Nanobody design against a ParB/Sulfiredoxin domain-containing protein

The target is a ParB/Sulfiredoxin domain-containing protein from Pseudomonadota.

Target sequence: MSKYAPVNIETDVDGLGSFREENQVWKVTSLIYHVKDQELEVFELPLCGINLATTVWESGDLKIKDFAKHWKRANDADLSYPVILDDDGFIMDGWHRVAKALFLGLSTIKAVRFDKTPACDYIKSD

Starting nanobody, numbered sequentially along the chain: QVQLVESGGGSVQAGGSLRLSCAASGVISGIALMGWFRQAPGKQREFVAAIDVDSGSPYYADSVKGRFTITRDNAKNTMYLQMDSLKPEDTAVYYCNAVQYSESDPPRDYWGQGTQVTVSS

Predicted starting complex, target first:
Amino acid sequence: MSKYAPVNIETDVDGLGSFREENQVWKVTSLIYHVKDQELEVFELPLCGINLATTVWESGDLKIKDFAKHWKRANDADLSYPVILDDDGFIMDGWHRVAKALFLGLSTIKAVRFDKTPACDYIKSD
Amino acid sequence: QVQLVESGGGSVQAGGSLRLSCAASGVISGIALMGWFRQAPGKQREFVAAIDVDSGSPYYADSVKGRFTITRDNAKNTMYLQMDSLKPEDTAVYYCNAVQYSESDPPRDYWGQGTQVTVSS
Repeated sequence: MSKYAPVNIETDVDGLGSFREENQVWKVTSLIYHVKDQELEVFELPLCGINLATTVWESGDLKIKDFAKHWKRANDADLSYPVILDDDGFIMDGWHRVAKALFLGLSTIKAVRFDKTPACDYIKSD
Repeated sequence: QVQLVESGGGSVQAGGSLRLSCAASGVISGIALMGWFRQAPGKQREFVAAIDVDSGSPYYADSVKGRFTITRDNAKNTMYLQMDSLKPEDTAVYYCNAVQYSESDPPRDYWGQGTQVTVSS
């Protein structure tokens, strides 16, 4: 056994995941429920149509520990699960799957799109 | 590795009641959503009800709203479905489902083996 402990790269940024737009918050668990309840149709979304210049996980400089965490999540991502789009086509959940698909050189990714974006779960206020 | 064990299924006359239970065991940390689905012969599996483990907020399919109540006992890691005013169209195999957050993306689904509910006219 090594006499040195491994570095724990998991950070408590809340492991449940959520999508935010302004002060509105959707929990990923609620998005999964809505997809299941509405029986949304899966389609192939061209990766070239996704805005890849957007910032999604981190603001400011990316620390090495954060990169390692996101690398692990993307590497372990399961591409058989569709990314979830709001009614405007913006990705609400699945950016790690997008990252994996880009790394693998794929041209499309499985997606579902809400006809109407569900109501948010709560409003965040300061 | 989450194990889900359903119980409480059976036969009942229309207008009657049943209570289903689903006990979760194994590596249960990170379970974020638990729910019930049902499948009648010759039909697709359909959503019935779910409960957010953290907030306790319930969700119901339109066909069961007002008749079914989902609850959870956090201490026992057990979810319940109280089914009142049962109709023959509620006849199905009922499956427990759990969604667990993990290091992989997306969260993992786990399913129970199913319990039969039969509602006679």

All structures here are computed, and each shift in binding reflects a model's assessment of that variant's interface, not a measurement.

What happens when the starting nanobody takes Y101I/S104T/D109Y in CDR3?

Prediction: The modelled interface deteriorates. The changes swap an aromatic ring for a branched hydrocarbon, add a methyl group and remove a negative charge. Neither design can be placed reliably on the target, so contacts cannot explain the result. The starting design remains the incumbent, the best so far.

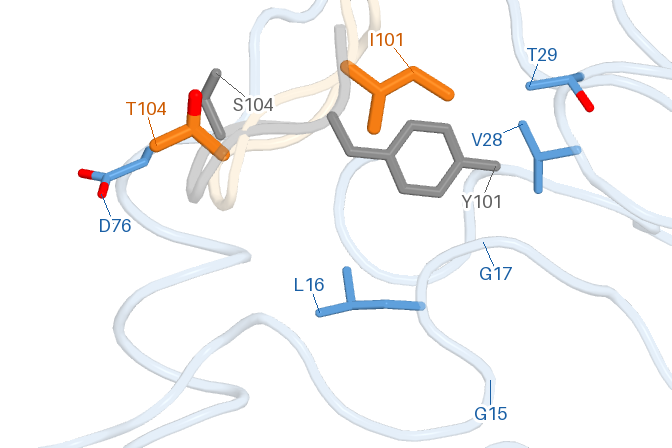
Y101I and S104T near target L16, V28, T29 and D76, with old side chains gray, new ones orange and target residues blue. Only one of the repeated predictions is pictured each time, with dashes for its possible hydrogen bonds; the text counts only contacts that most of the models share.

How does D52L, in the binder's CDR2, fare?

Prediction: Predicted binding is reduced, and the change is dropped. Leucine is close to aspartate in size but has no charge and no side-chain hydrogen bonding. The binder's placement is still uncertain, so no particular contact can be blamed.

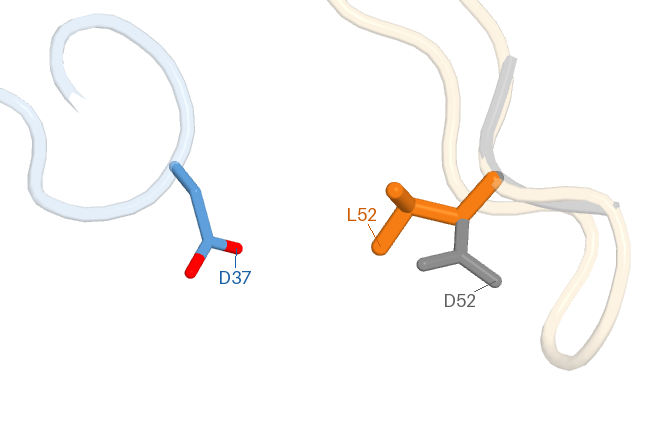
D52L with target D37, the old binder laid onto the new pose.

What does D109M do in CDR3?

Prediction: It reduces predicted binding. A flexible, nonpolar methionine replaces the acid, again without a dependable model of the complex. Both steps that remove binder D109 have lost ground, a tentative hint that its charge is useful. The incumbent stays.

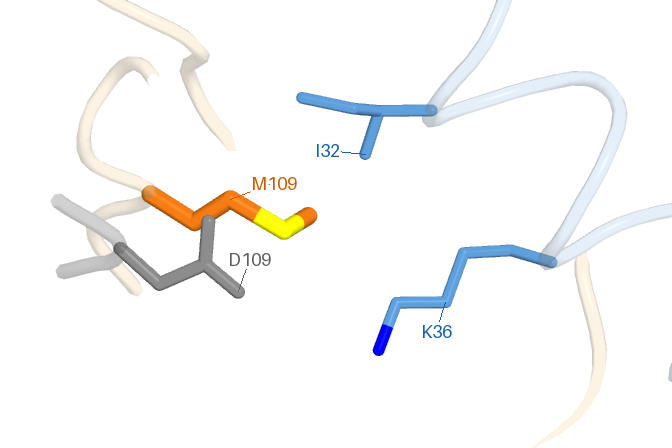
D109M beside target I32 and K36.

What comes of pairing a CDR2 change with a CDR3 change in D54G/Y101R?

Prediction: Predicted binding is essentially unchanged. Removing an acid and adding an arginine makes the binder more positive, but how it sits on the target remains unresolved. The changes could each be neutral or could cancel, and neither is kept.

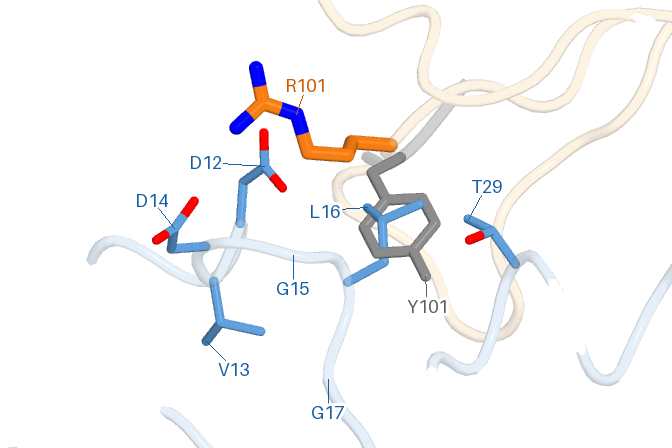
Y101R with target residues D12 to G17 and T29.

How does the design respond to P106D in CDR3?

Prediction: The modelled interface improves greatly, and the binder now has a well-defined position. Its new D106 forms a salt bridge with target R97, hydrogen bonds to the backbone of target D78, and rests against the A77, D78 and Y81 loop. Proline can offer neither polar interaction, so the aspartate plausibly anchors CDR3, though freeing the backbone from proline's ring may also help. This variant becomes the incumbent.

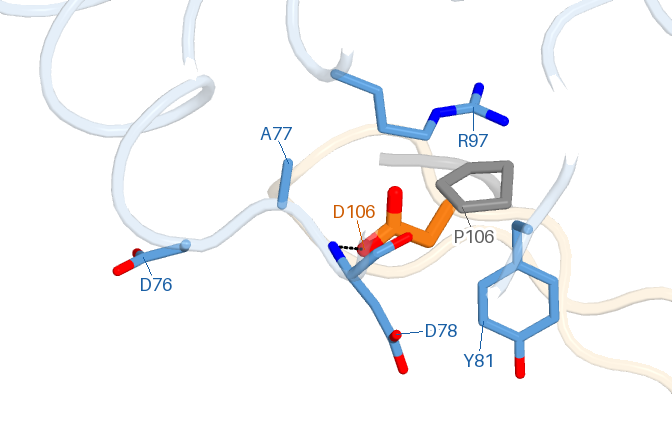
P106D among target A77, D78, Y81 and R97.

What about the neighbouring proline, with P107N?

Prediction: Predicted binding is sharply reduced. In the incumbent, binder P107 lies against target I32 and Y81, a nonpolar and aromatic surface that suits its ring. With asparagine, the model can no longer position the binder reliably. In this setting the proline may provide both fit and loop stiffness, and it is retained.

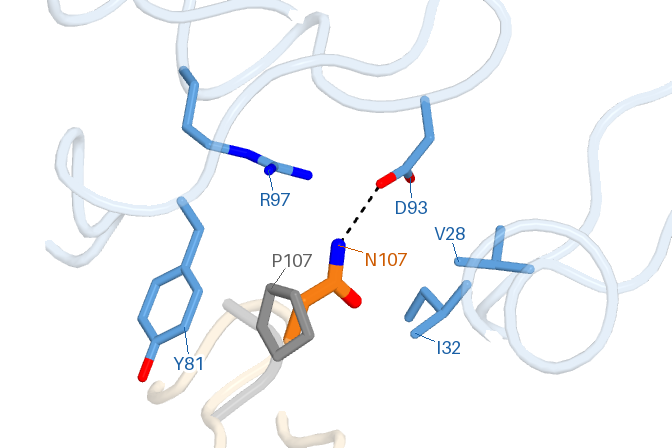
P107N near target I32, Y81, D93 and R97.

How does D52Y in CDR2 compare with the incumbent?

Prediction: The modelled interface deteriorates severely. Binder D52 pairs with the charge of K27, on a target strand, and both touches and hydrogen bonds to T29 in the adjoining helix. Tyrosine is much larger and cannot make the salt bridge, and the docking becomes uncertain. Together with D52L, this suggests that the site prefers a small acid, so D52 stays.

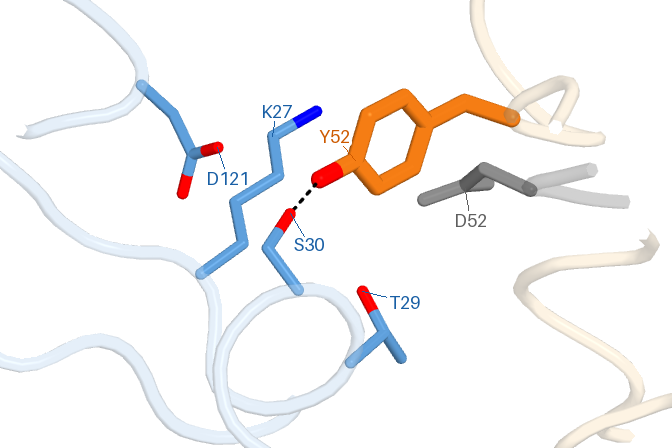
D52Y next to target K27, T29 and S30.

What follows from Y59D/S104L/D106N, spanning CDR2 and CDR3?

Prediction: A large reduction in predicted binding follows. In the incumbent, Y59 leans on target S30 and Y33, S104 sits against target R73 and D76 with a hydrogen bond to the D76 backbone, and D106 pairs with target R97. The changes remove the ring, the hydroxyl and the charge behind those contacts, and no reliable complex emerges. Any of them could be responsible, and all are discarded.

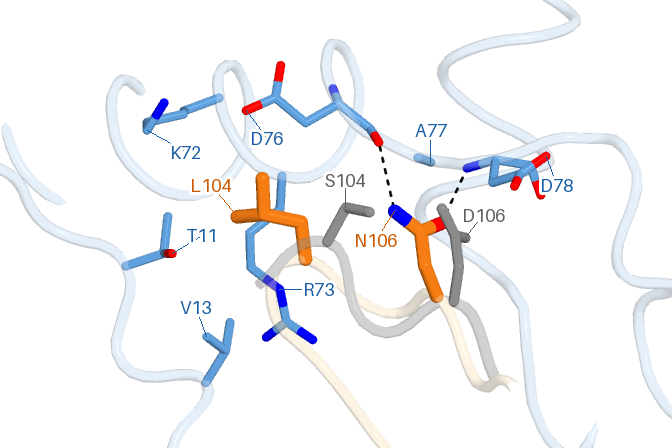
D106N and S104L with target R73, D76, A77 and D78.

What is the effect of P107V in CDR3?

Prediction: Here the modelled interface deteriorates greatly. Valine is small and nonpolar, like the proline that meets target I32 and Y81, yet the binder's placement becomes doubtful. Hydrophobicity alone is apparently insufficient, and proline's shape or backbone restraint may matter in this version of the loop. The incumbent is unchanged.

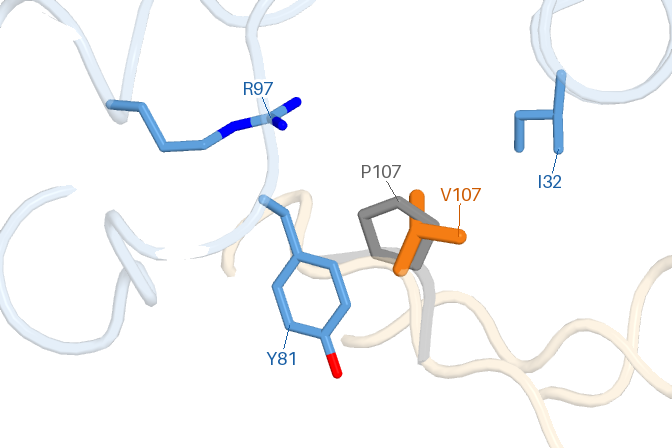
P107V beside target I32, Y81 and R97.

And an aromatic residue at the same position, P107Y?

Prediction: Predicted binding is reduced. The tyrosine still contacts target I32 and Y81 and adds a hydrogen bond from its backbone to Y81, while binder L33 reaches target T29. Elsewhere in CDR3, however, Y101 leaves target L16, E103 loses its salt bridge with target K72, and D106 slips off target Y81. The larger ring seems to fit at its neighbours' expense, and it is not adopted.

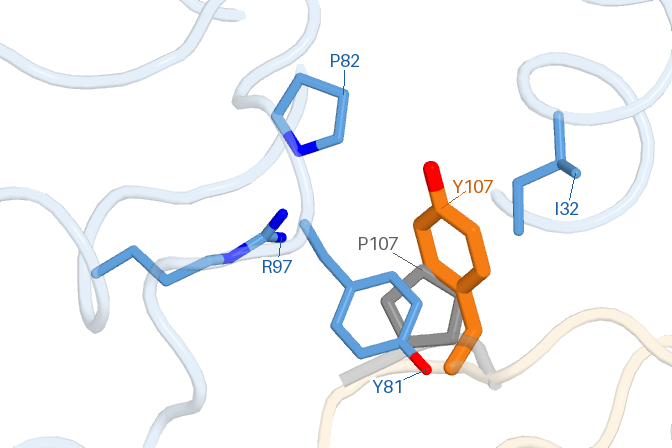
P107Y with target I32, Y81, P82 and R97.

Where does D52N/P107G/D109P, in CDR2 and CDR3, lead?

Prediction: It leads to much weaker predicted binding. The variant gives up the acids that pair D52 with target K27 and D109 with target K36, along with the proline ring against target I32 and Y81. Glycine and a relocated proline could also reshape CDR3. The model finds no convincing placement, the causes cannot be separated, and the incumbent stands.

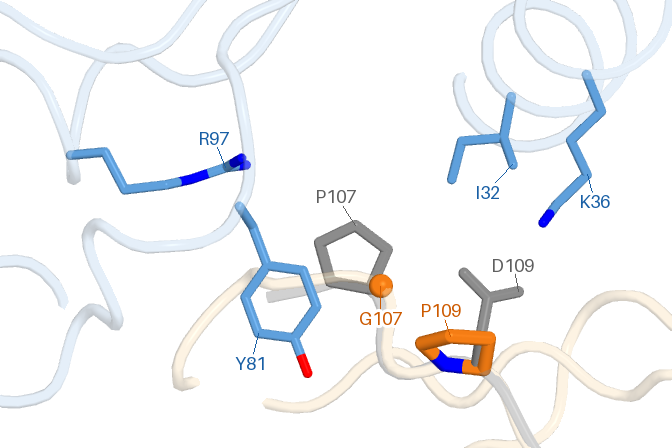
P107G and D109P near target I32, K36 and Y81, the variant laid onto the earlier design's pose.

What does Y59V do in CDR2?

Prediction: The modelled interface deteriorates. Binder Y59 spans S30 and Y33 on the target helix, whereas valine touches only Y33. A broad ring probably covers this surface better than a short branched side chain, and the tyrosine is kept.

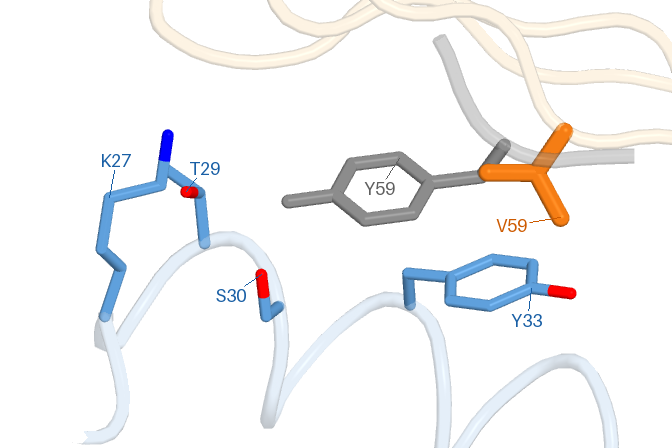
Y59V by target K27, T29, S30 and Y33.

How does the isomer swap L33I in CDR1 turn out?

Prediction: Predicted binding is reduced. The binder's leucine contacts target I32 and Y33, but isoleucine keeps only Y33. Binder A50 gains contact with target Y33, and the E103 backbone bonds to target R73, evidently without compensating. Branching closer to the backbone may fit this helix less well, so L33 remains.

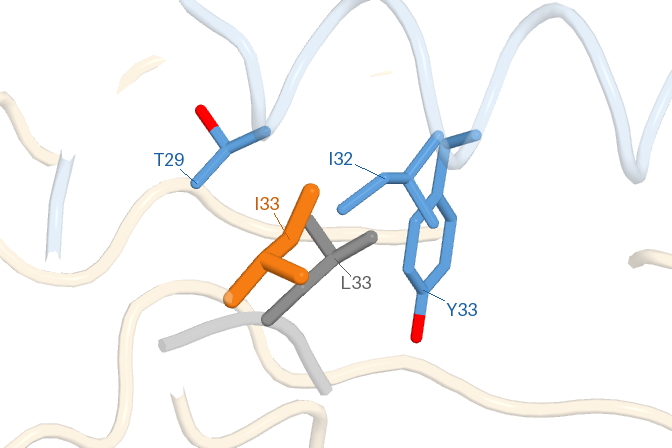
L33I against target T29, I32 and Y33.

What happens with S55D in CDR2?

Prediction: The modelled interface improves. Serine only grazes target K27, while aspartate forms a salt bridge with it, a likely source of the gain. Binder Y59 also gains a hydrogen bond to K27, the E103 backbone one to target R73, and D105 one to target H96, although L33 loses touch with target Y33. S55D joins P106D in the incumbent.

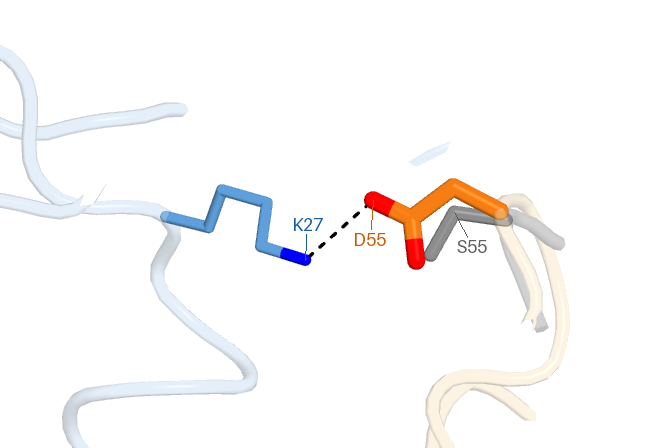
S55D and target K27.

How does A32I/E103L, in CDR1 and CDR3, perform?

Prediction: Predicted binding is improved. Binder position 32 trades alanine's contact with target L16 for isoleucine's with target T29. Binder E103 sat near the like charge of target E10, and leucine removes that likely repulsion and lies against target E10 and V13, though the backbone bond to R73 goes.

Binder L33 and Y59 also settle against target T29, Y59 with a hydrogen bond, while S104 eases away from target D76. Charge relief and a closer fit may both contribute, but neither change is tested alone. Both enter the incumbent.

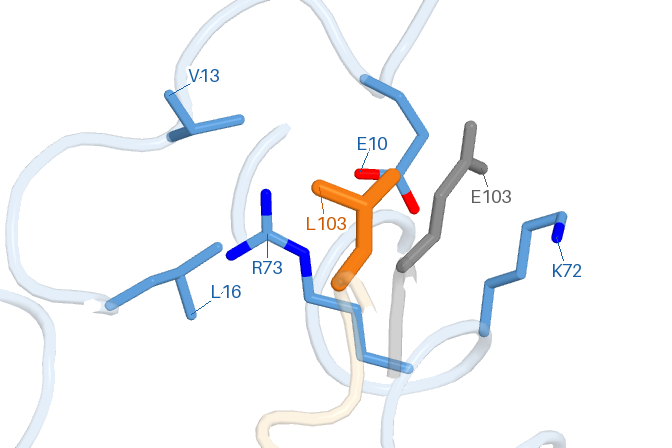
E103L among target E10, V13, L16 and R73.

What results from S57T/Y101R/P107N, across CDR2 and CDR3?

Prediction: The modelled interface improves, giving a new incumbent. Binder T57 keeps serine's hydrogen bond to target K27. R101 retains tyrosine's contact with target L16 and V28, replaces its hydrogen bond to target D93 with a salt bridge, and bonds to the L16 backbone, despite lying near the positive target R97. N107 leaves target Y81, stays against target I32 and hydrogen bonds to D93. The binder's L103 backbone bonds to target R73, while Y59 gives up its links to target K27 and T29.

P107N alone was very damaging in an earlier incumbent, and Y101R was part of a neutral step. Their shared partner D93 suggests that they cooperate, but S57T or the intervening changes could also matter.

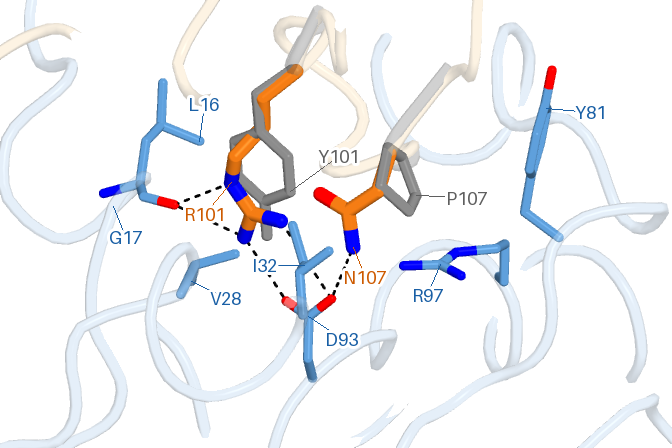
Y101R and P107N with target L16, V28, I32, D93 and R97.

The best design overall carries A32I/S55D/S57T/Y101R/E103L/P106D/P107N. Its predicted binding is far better than the starting nanobody's, and its interface is modelled with confidence.

Final sequence: QVQLVESGGGSVQAGGSLRLSCAASGVISGIILMGWFRQAPGKQREFVAAIDVDDGTPYYADSVKGRFTITRDNAKNTMYLQMDSLKPEDTAVYYCNAVQRSLSDDNRDYWGQGTQVTVSS

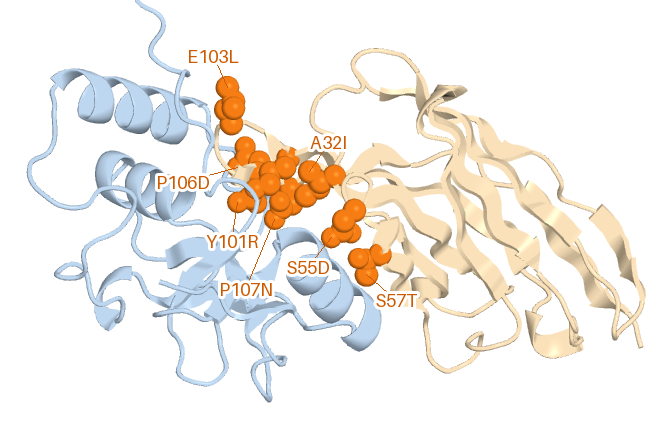
The whole final complex, with the target pale blue, the binder pale orange and side chains that differ from the start as orange spheres.

What does this target want from a binder?

The predictions favor acids facing its basic residues: binder D106 at target R97, D52 and D55 at target K27, and D109 at target K36. P106D brings the clearest gain, and every step that removes D52 or D109 loses ground. Polar side chains surround these anchors, with binder T57 bonding to target K27, S104 to the target R73 backbone and D105 to target H96.

Along the target helix from T29 to D37, the predictions favor well-fitted nonpolar and aromatic side chains, notably leucine at binder position 33 and tyrosine at 59. Binder I32, V99 and the framework residues F37 and F47 also cover this helix. Near the target's acids, the favored design has leucine at 103 facing E10, and arginine at 101 with asparagine at 107 facing D93, though these succeed only within combined changes.

The models argue against neutral replacements for the anchoring acids, shrinking binder Y59, rebranching L33, and probably an acid beside target E10. They also discourage replacing P107 on its own, since its only successful replacement comes with other changes around it.